Researcher: The target is a DUF721 domain-containing protein from the Parcubacteria group: MFQDIKSILRRSLRQKGIDQAVVAAQVVEAFRTVVGELLGPRVAASLRQVALKGDTLQVSAGSSALAAELSMRQTAILQALSERFPGSYFRLKIFG

The starting binder is an antibody Fv: VH: EVQLVQSGAEVKKPGESLKISCKGSGYTFTSHSLGWVRQMPGKGLEWMGYILARYDLIRYSEKFKVQVTISADKSISTAYLQWSSLKASDTAMYYCARLLRRPKFGSYIDVWGQGTLVTVSS VL: DIVMTQTPLSLSVTPGQPASISCRSSQSLLYGKHNTFLHWYLQKPGQSPQLLIYETSNRASGVPDRFSGSGSGTDFTLKISRVEAEDVGVYYCMQSYDHPPTFGQGTKVEIK

Computed backbone of the complex, before any changes:
Amino acid sequence: MFQDIKSILRRSLRQKGIDQAVVAAQVVEAFRTVVGELLGPRVAASLRQVALKGDTLQVSAGSSALAAELSMRQTAILQALSERFPGSYFRLKIFG
Amino acid sequence: EVQLVQSGAEVKKPGESLKISCKGSGYTFTSHSLGWVRQMPGKGLEWMGYILARYDLIRYSEKFKVQVTISADKSISTAYLQWSSLKASDTAMYYCARLLRRPKFGSYIDVWGQGTLVTVSS
Amino acid sequence: DIVMTQTPLSLSVTPGQPASISCRSSQSLLYGKHNTFLHWYLQKPGQSPQLLIYETSNRASGVPDRFSGSGSGTDFTLKISRVEAEDVGVYYCMQSYDHPPTFGQGTKVEIK
Repeated sequence: MFQDIKSILRRSLRQKGIDQAVVAAQVVEAFRTVVGELLGPRVAASLRQVALKGDTLQVSAGSSALAAELSMRQTAILQALSERFPGSYFRLKIFG
Repeated sequence: EVQLVQSGAEVKKPGESLKISCKGSGYTFTSHSLGWVRQMPGKGLEWMGYILARYDLIRYSEKFKVQVTISADKSISTAYLQWSSLKASDTAMYYCARLLRRPKFGSYIDVWGQGTLVTVSS
Repeated sequence: DIVMTQTPLSLSVTPGQPASISCRSSQSLLYGKHNTFLHWYLQKPGQSPQLLIYETSNRASGVPDRFSGSGSGTDFTLKISRVEAEDVGVYYCMQSYDHPPTFGQGTKVEIK
């Protein structure tokens, strides 16, 4: 008996979508951890929205001062983040 | 055994430059932040700033960011605190301090240097 | 900056009696449910400070169990159940929640 090819394909596509969402969530969590480690837990707690879109972490800072601090430190943040995901290179986009 | 060994006491005049050092041993120097703490005579402890040498990340307390320079030489596991022009008000004990980092739980000082007494007088 | 206020600033204690030091922060030190950003240091006469209590309530290696830390949010306490001669010195609380880390003013403990 052959399995339903449409059922197999649907299951495979859902698995890819789930894996991408899990990886994105893992990267976002690692970013929050890195910010907390380098700049302190208060800075990490002040991040409003963090999302990974492609290779770019999109971050909403709670103030223009926080946005400037993150921008000034972004090389250190991205270096530390990439160390947690070998072979991956990230960019950072900060919104005030 | 983790140790932070600081350079010796200094006697200086106002306007002179100074660079004091803190050498870390017994751990991977680049894996921890190393901070500087000032204690003025008869006073409490003041955080000045830190360096995480792995990423060349330097953060100052606002009070100190134009008064001193924090730096490190990774090749010899040594951090520095530096003044371009000393003032009499810089007379104090200066401690280096290693931060033990805990993800999500912040950091705390787990090892202190022996201190460097800096005296600035005419 | 987060202001850390210690009370009292000076204690004179009869040997064997308890002592209690309060540390209050100008804003909450909670990160979610984590209450791990308040630490205590002891500076004995003529010495560098040394870690006494980390993350509110954990004793550093070699610290006797007569020392205990407690508290949450903005109010923290260091207790010495029975003060001994070697406990003389200045006690500092420090917060590591927000940059820059800040210390309390210190509490000088003496034996009378």

Where does it sit?

Modeller: On a largely helical surface, mainly target residues Glu37 to Ala45 and Glu69 to Glu83. Binder residues carry HC for heavy chain or LC for light chain, and all others are the target's. Numbering is sequential along each chain. Every structure and outcome here is a computer prediction, not a measurement.

Researcher: What does HC Arg59Ser do in CDR-H2?

Modeller: It is predicted to weaken binding greatly. The arginine rests against Leu39, hydrogen-bonds to its backbone and forms a salt bridge with Glu69, despite the like charge of Arg73 nearby. Serine is probably too short to reach those partners, though this design has no reliable pose to inspect. The start remains the running best.

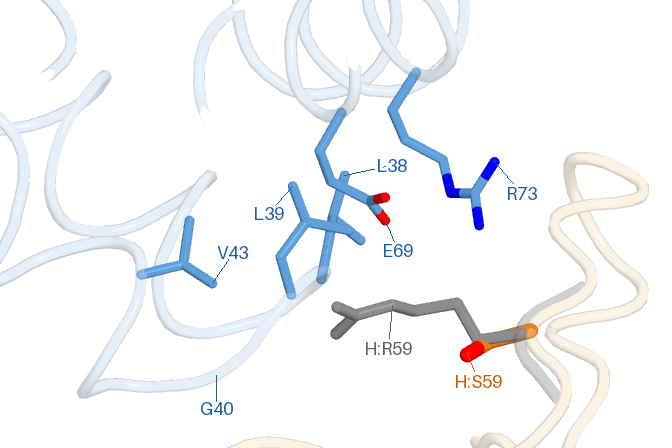
HC Arg59Ser laid onto the earlier pose near Leu39, Glu69 and Arg73, with the old side chain gray, the new one orange and target residues blue. Each close-up shows one of several predicted models, with close polar atoms joined by dashes; the text goes by what most predictions agree on, which may be fewer bonds.

Researcher: And LC Phe37Tyr in CDR-L1 with LC Thr56Val in CDR-L2?

Modeller: That design is predicted to bind better and becomes the running best. Either ring at LC 37 lies against Pro41, while neither residue at LC 56 keeps contact with the target. Elsewhere, HC Arg101 trades its hydrogen bond to the Glu37 backbone for a salt bridge with that residue, and HC Phe105 gains contact with Ala44. The benefit may be indirect, and neither edit can be credited alone.

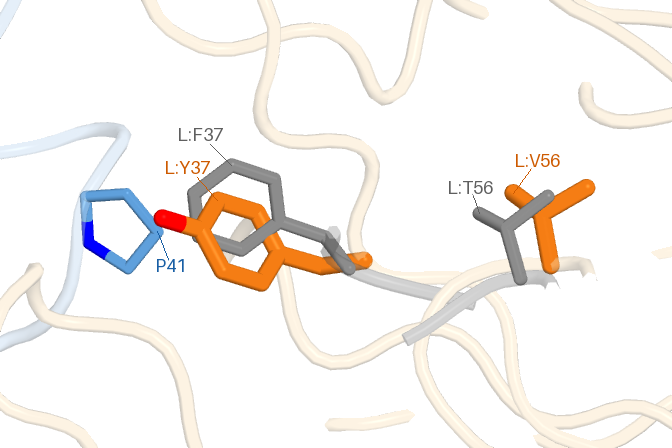
LC Phe37Tyr and LC Thr56Val, with target Pro41.

Researcher: What about HC Leu34Ile in CDR-H1?

Modeller: It is predicted to be tolerated, with essentially no change. These similar hydrophobic residues both lack a steady target contact, which may be why. The running best keeps leucine.

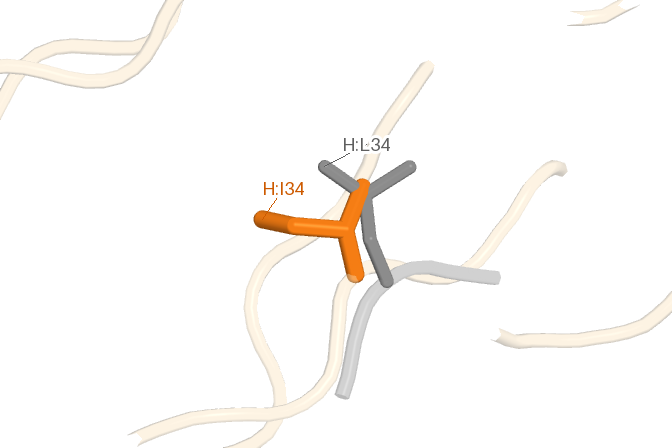
HC Leu34Ile, with no target residue close enough to draw.

Researcher: How does HC Tyr55Trp fare in CDR-H2?

Modeller: The edit is predicted to be highly damaging, so tyrosine stays. It nestles against Leu38, Ala76, Gln79, Ala80 and Glu83, and hydrogen-bonds to Glu83. The tryptophan design cannot be placed with confidence. Its larger ring, which lacks the hydroxyl, may not fit this patch.

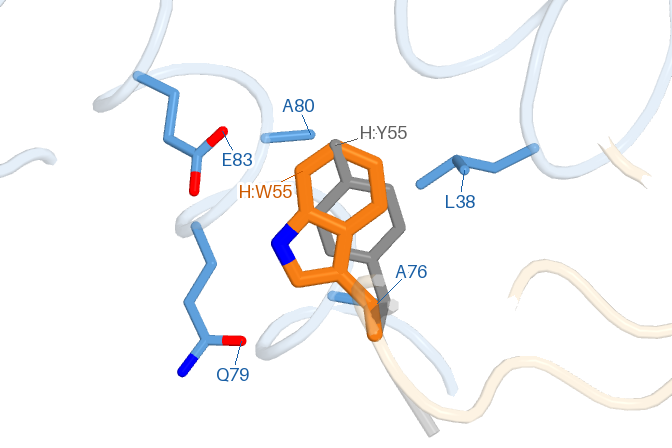
HC Tyr55Trp among target Leu38, Ala76, Gln79, Ala80 and Glu83.

Researcher: And HC Tyr50Thr with HC Arg54Tyr, in the same loop?

Modeller: Together they are predicted to weaken binding sharply, and neither is kept. HC Tyr50 hydrogen-bonds to the Leu38 backbone, and HC Arg54 makes a salt bridge with Glu83. No dependable pose emerges after the edits. Threonine's shorter reach, the lost positive charge, or both could be responsible.

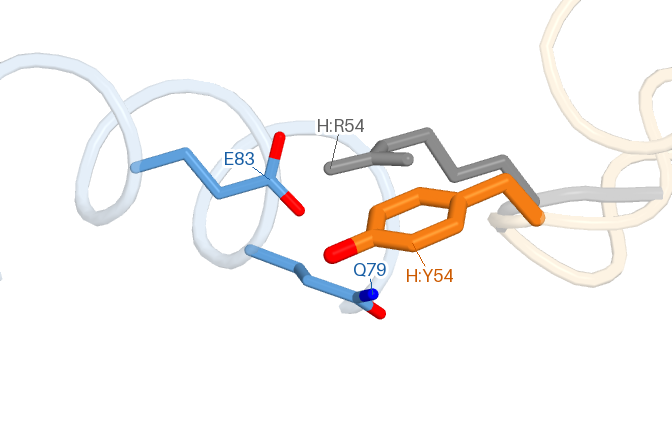
HC Arg54Tyr laid onto the earlier pose beside target Gln79 and Glu83.

Researcher: What happens with HC Arg54His and HC Leu57Trp, also in CDR-H2?

Modeller: This design is predicted to bind worse, leaving the running best unchanged. Histidine touches and hydrogen-bonds to Glu83 in place of the salt bridge. Tryptophan keeps leucine's contacts with Leu38 and Arg73, adds Leu39 and Ala76, and hydrogen-bonds to the Leu38 backbone. However, HC Tyr55 loses Ala76, HC Ile58 loses its backbone hydrogen bond to Arg73, and HC Arg59 loses its salt bridge with Glu69. Those losses may outweigh the gains, but the pair does not show which edit is responsible.

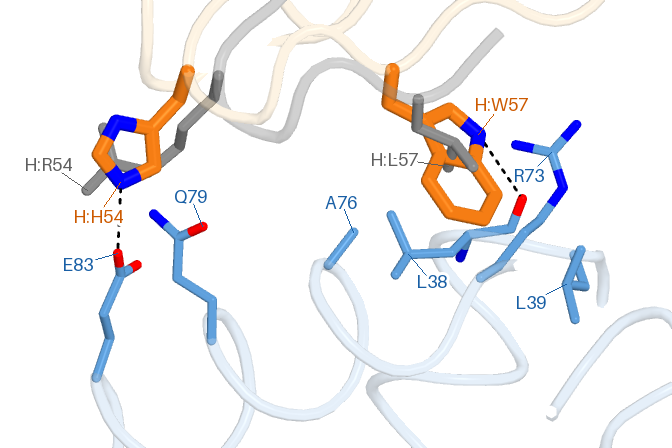
HC Arg54His and HC Leu57Trp, with target Leu38, Leu39, Arg73, Ala76 and Glu83.

Researcher: What does HC Ser107Gln do in CDR-H3?

Modeller: It is predicted to strengthen binding and is carried forward. Serine has no steady target contact, whereas glutamine hydrogen-bonds to the Glu37 backbone. The longer polar side chain plausibly spans a gap that serine cannot. The gain comes even though HC Arg101 loses its salt bridge with Glu37.

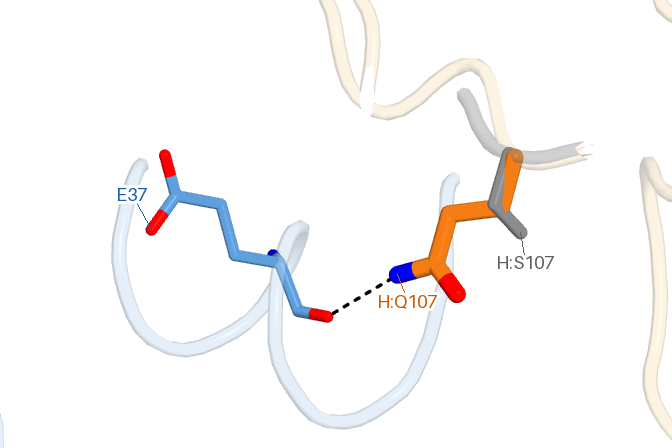
HC Ser107Gln beside target Glu37.

Researcher: And LC Ser96Trp in CDR-L3?

Modeller: Predicted binding is about the same, and serine is retained. Both residues only graze Pro41, so the large ring seems to find little to cover. The hydrogen bond from HC Gln107 to Glu37 disappears without an evident net cost, a caution against resting too much on one contact.

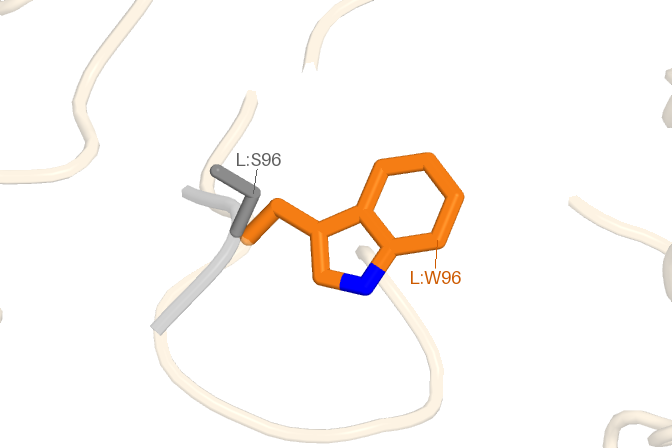
LC Ser96Trp, with no target residue near enough to show.

Researcher: What about HC Tyr55Asn?

Modeller: That design is predicted to bind far worse and is set aside. Its pose is uncertain. Asparagine can form hydrogen bonds, but probably cannot reproduce the ring's packing from Leu38 across to Glu83. Taken with the tryptophan result, this suggests that tyrosine's particular shape and reach matter.

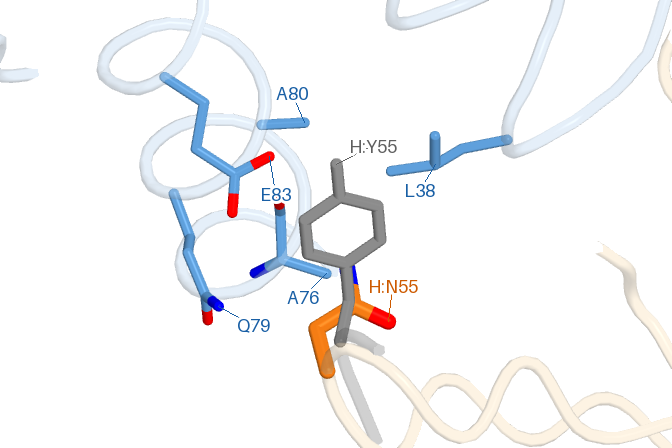
HC Tyr55Asn laid onto the earlier pose among target Leu38, Ala76, Gln79, Ala80 and Glu83.

Researcher: How about HC Arg59Leu with LC Tyr97Arg in CDR-L3?

Modeller: The pair is predicted to be severely damaging, so the running best stands. Leucine cannot supply arginine's salt bridge to Glu69 or its side-chain hydrogen bond to Leu39. LC Tyr97 lies against Pro41 and Arg42, with a backbone-to-backbone hydrogen bond to Arg42, and an arginine there might be repelled by that residue. With two edits and no trustworthy pose, both explanations remain inferences.

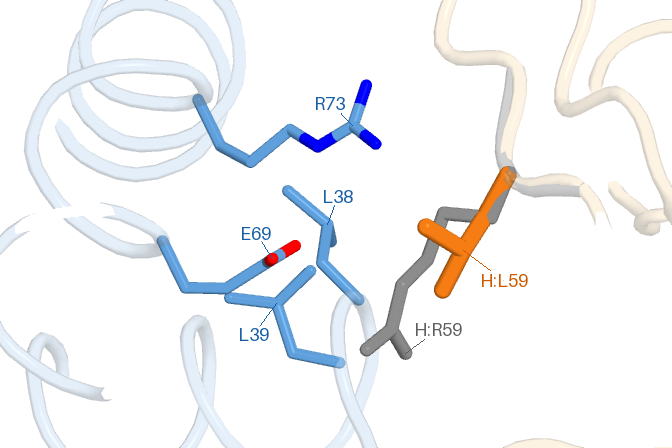
HC Arg59Leu laid onto the earlier pose near target Leu38, Leu39, Glu69 and Arg73.

Researcher: What does HC Phe105Lys do in CDR-H3?

Modeller: It is predicted to weaken binding greatly, and phenylalanine stays. The ring covers Thr33, Gly36, Glu37, Pro41 and Ala44, while lysine holds no lasting contact. Salt bridges appear from HC Arg101 to Glu37 and from HC Lys104 to Glu29, and HC Gln107 hydrogen-bonds to the Gly36 backbone. These polar gains apparently cannot replace broad aromatic packing.

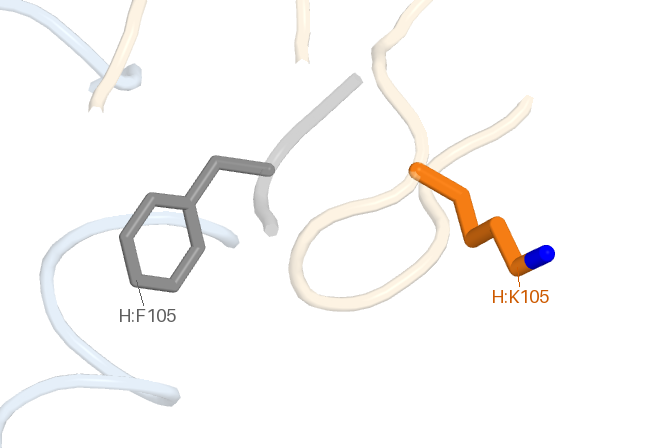
HC Phe105Lys, with the old binder laid onto the new pose and no target residue close enough to draw.

Researcher: And HC Leu57Trp on its own?

Modeller: The design is predicted to bind worse, so leucine remains. Beyond leucine's partners, Leu38 and Arg73, tryptophan reaches Leu39, Ala76 and Ile77 and hydrogen-bonds to the Leu38 backbone. Yet HC Tyr55 again loses Ala76. The bulky ring may compete with that tyrosine for space.

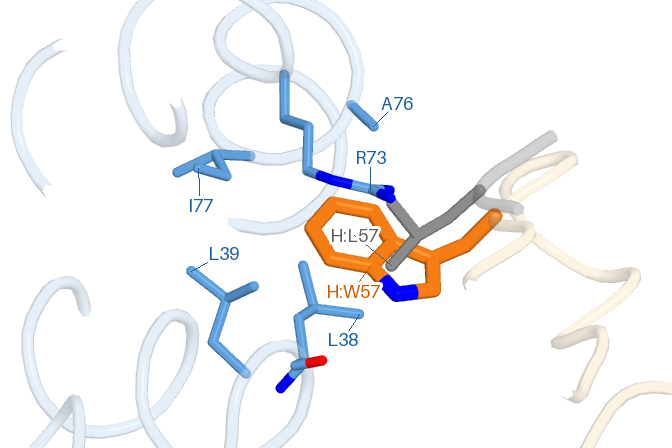
HC Leu57Trp among target Leu38, Leu39, Arg73, Ala76 and Ile77.

Researcher: How does HC Ser33Lys fare in CDR-H1?

Modeller: This edit is predicted to be advantageous and joins the running best. Serine has no consistent contact, but lysine lies along Leu38 and hydrogen-bonds to the backbones of Glu37 and Leu38. Its long chain and charged tip probably suit the carbonyls near the end of this helix. HC Leu52 also gains contact with Leu38, and HC Arg101 and HC Arg102 form salt bridges with Glu37.

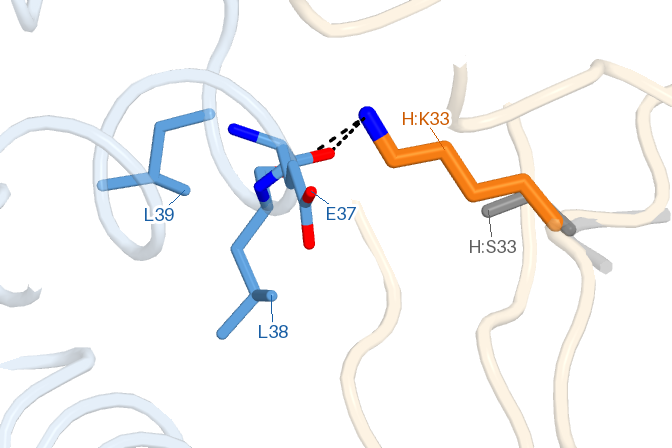
HC Ser33Lys beside target Glu37, Leu38 and Leu39.

Researcher: What about HC Gly106Ser in CDR-H3?

Modeller: Serine is predicted to be tolerated without benefit, so glycine stays. Neither residue engages the target steadily. HC Arg102 loses both its salt bridge with Glu37 and its proximity to the like-charged Arg84, changes that may offset each other. LC Tyr31 also loses contact with Ala44.

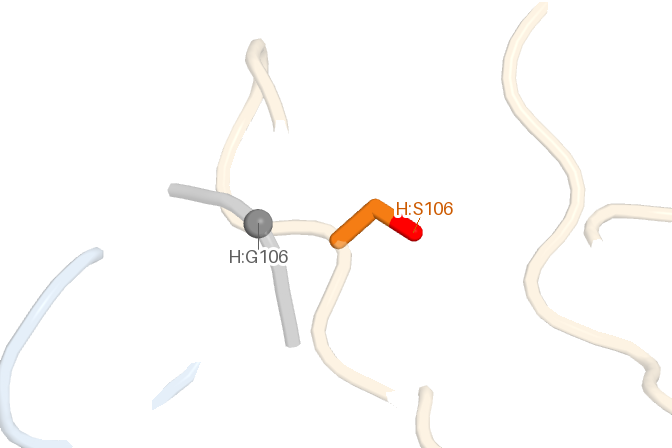
HC Gly106Ser, with no target residue within drawing distance.

Researcher: And HC Arg102Gly in CDR-H3 with LC Tyr37Arg in CDR-L1?

Modeller: That design is predicted to bind much worse, and neither edit is kept. Glycine gives up the salt bridge with Glu37, although it also removes the like charge near Arg84. Arginine at LC 37 only brushes Pro41, where tyrosine rests against it. HC Gln107 loses its hydrogen bond to Glu37, and LC Tyr31 loses Ala44. Lost charge pairing, a looser loop and poorer packing could all contribute, and the edits' effects cannot be separated.

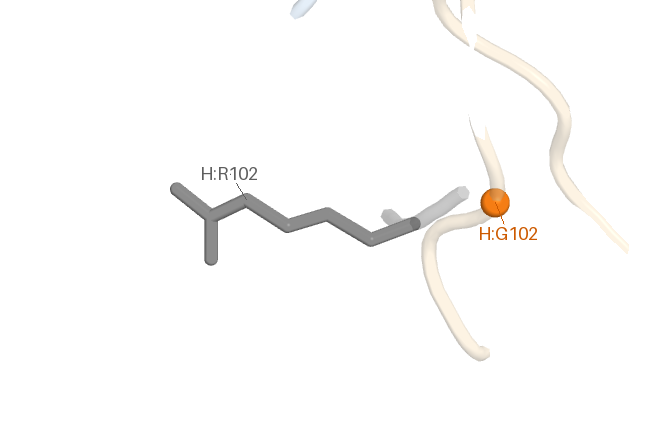
HC Arg102Gly, with the old binder laid onto the new pose and no target residue near enough to show.

Researcher: Which design is best overall?

Modeller: The one carrying LC Phe37Tyr, LC Thr56Val, HC Ser107Gln and HC Ser33Lys. It is predicted to bind far better than the start, with a confidently modelled interface. Its sequence is: VH: EVQLVQSGAEVKKPGESLKISCKGSGYTFTSHKLGWVRQMPGKGLEWMGYILARYDLIRYSEKFKVQVTISADKSISTAYLQWSSLKASDTAMYYCARLLRRPKFGQYIDVWGQGTLVTVSS VL: DIVMTQTPLSLSVTPGQPASISCRSSQSLLYGKHNTYLHWYLQKPGQSPQLLIYEVSNRASGVPDRFSGSGSGTDFTLKISRVEAEDVGVYYCMQSYDHPPTFGQGTKVEIK

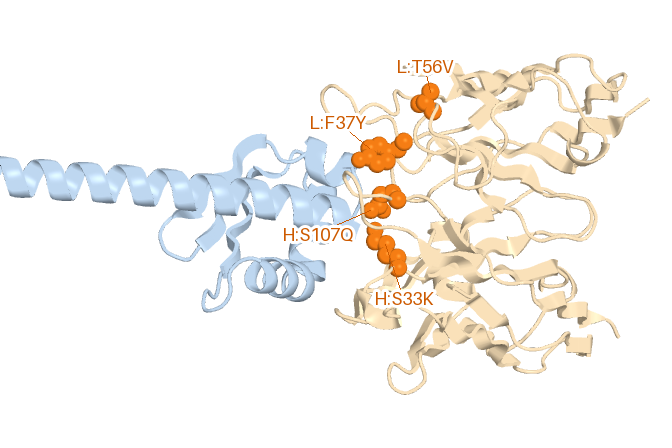
The whole final complex, with the target pale blue, the binder pale orange and side chains that differ from the start as orange spheres.

Researcher: What does this target want from a binder?

Modeller: The predictions favor long hydrogen-bond donors that reach the backbone around Glu37 and Leu38, namely lysine at HC 33 and glutamine at HC 107. Single edits also support arginine at HC 59 for Leu39 and Glu69, tyrosine at HC 55 against Ala76 through Glu83, phenylalanine at HC 105 over the patch around Gly36 and Pro41, and leucine over tryptophan at HC 57.

With less certainty, because the evidence comes from paired edits, they favor keeping aromatic rings at LC 37 and LC 97 around Pro41, tyrosine at HC 50, and arginines at HC 54 and HC 102 facing Glu83 and Glu37 respectively. They argue against shortening HC Arg59, making HC Tyr55 larger or smaller, replacing the HC Phe105 ring with a charge, or crowding HC 57 for the sake of extra contacts.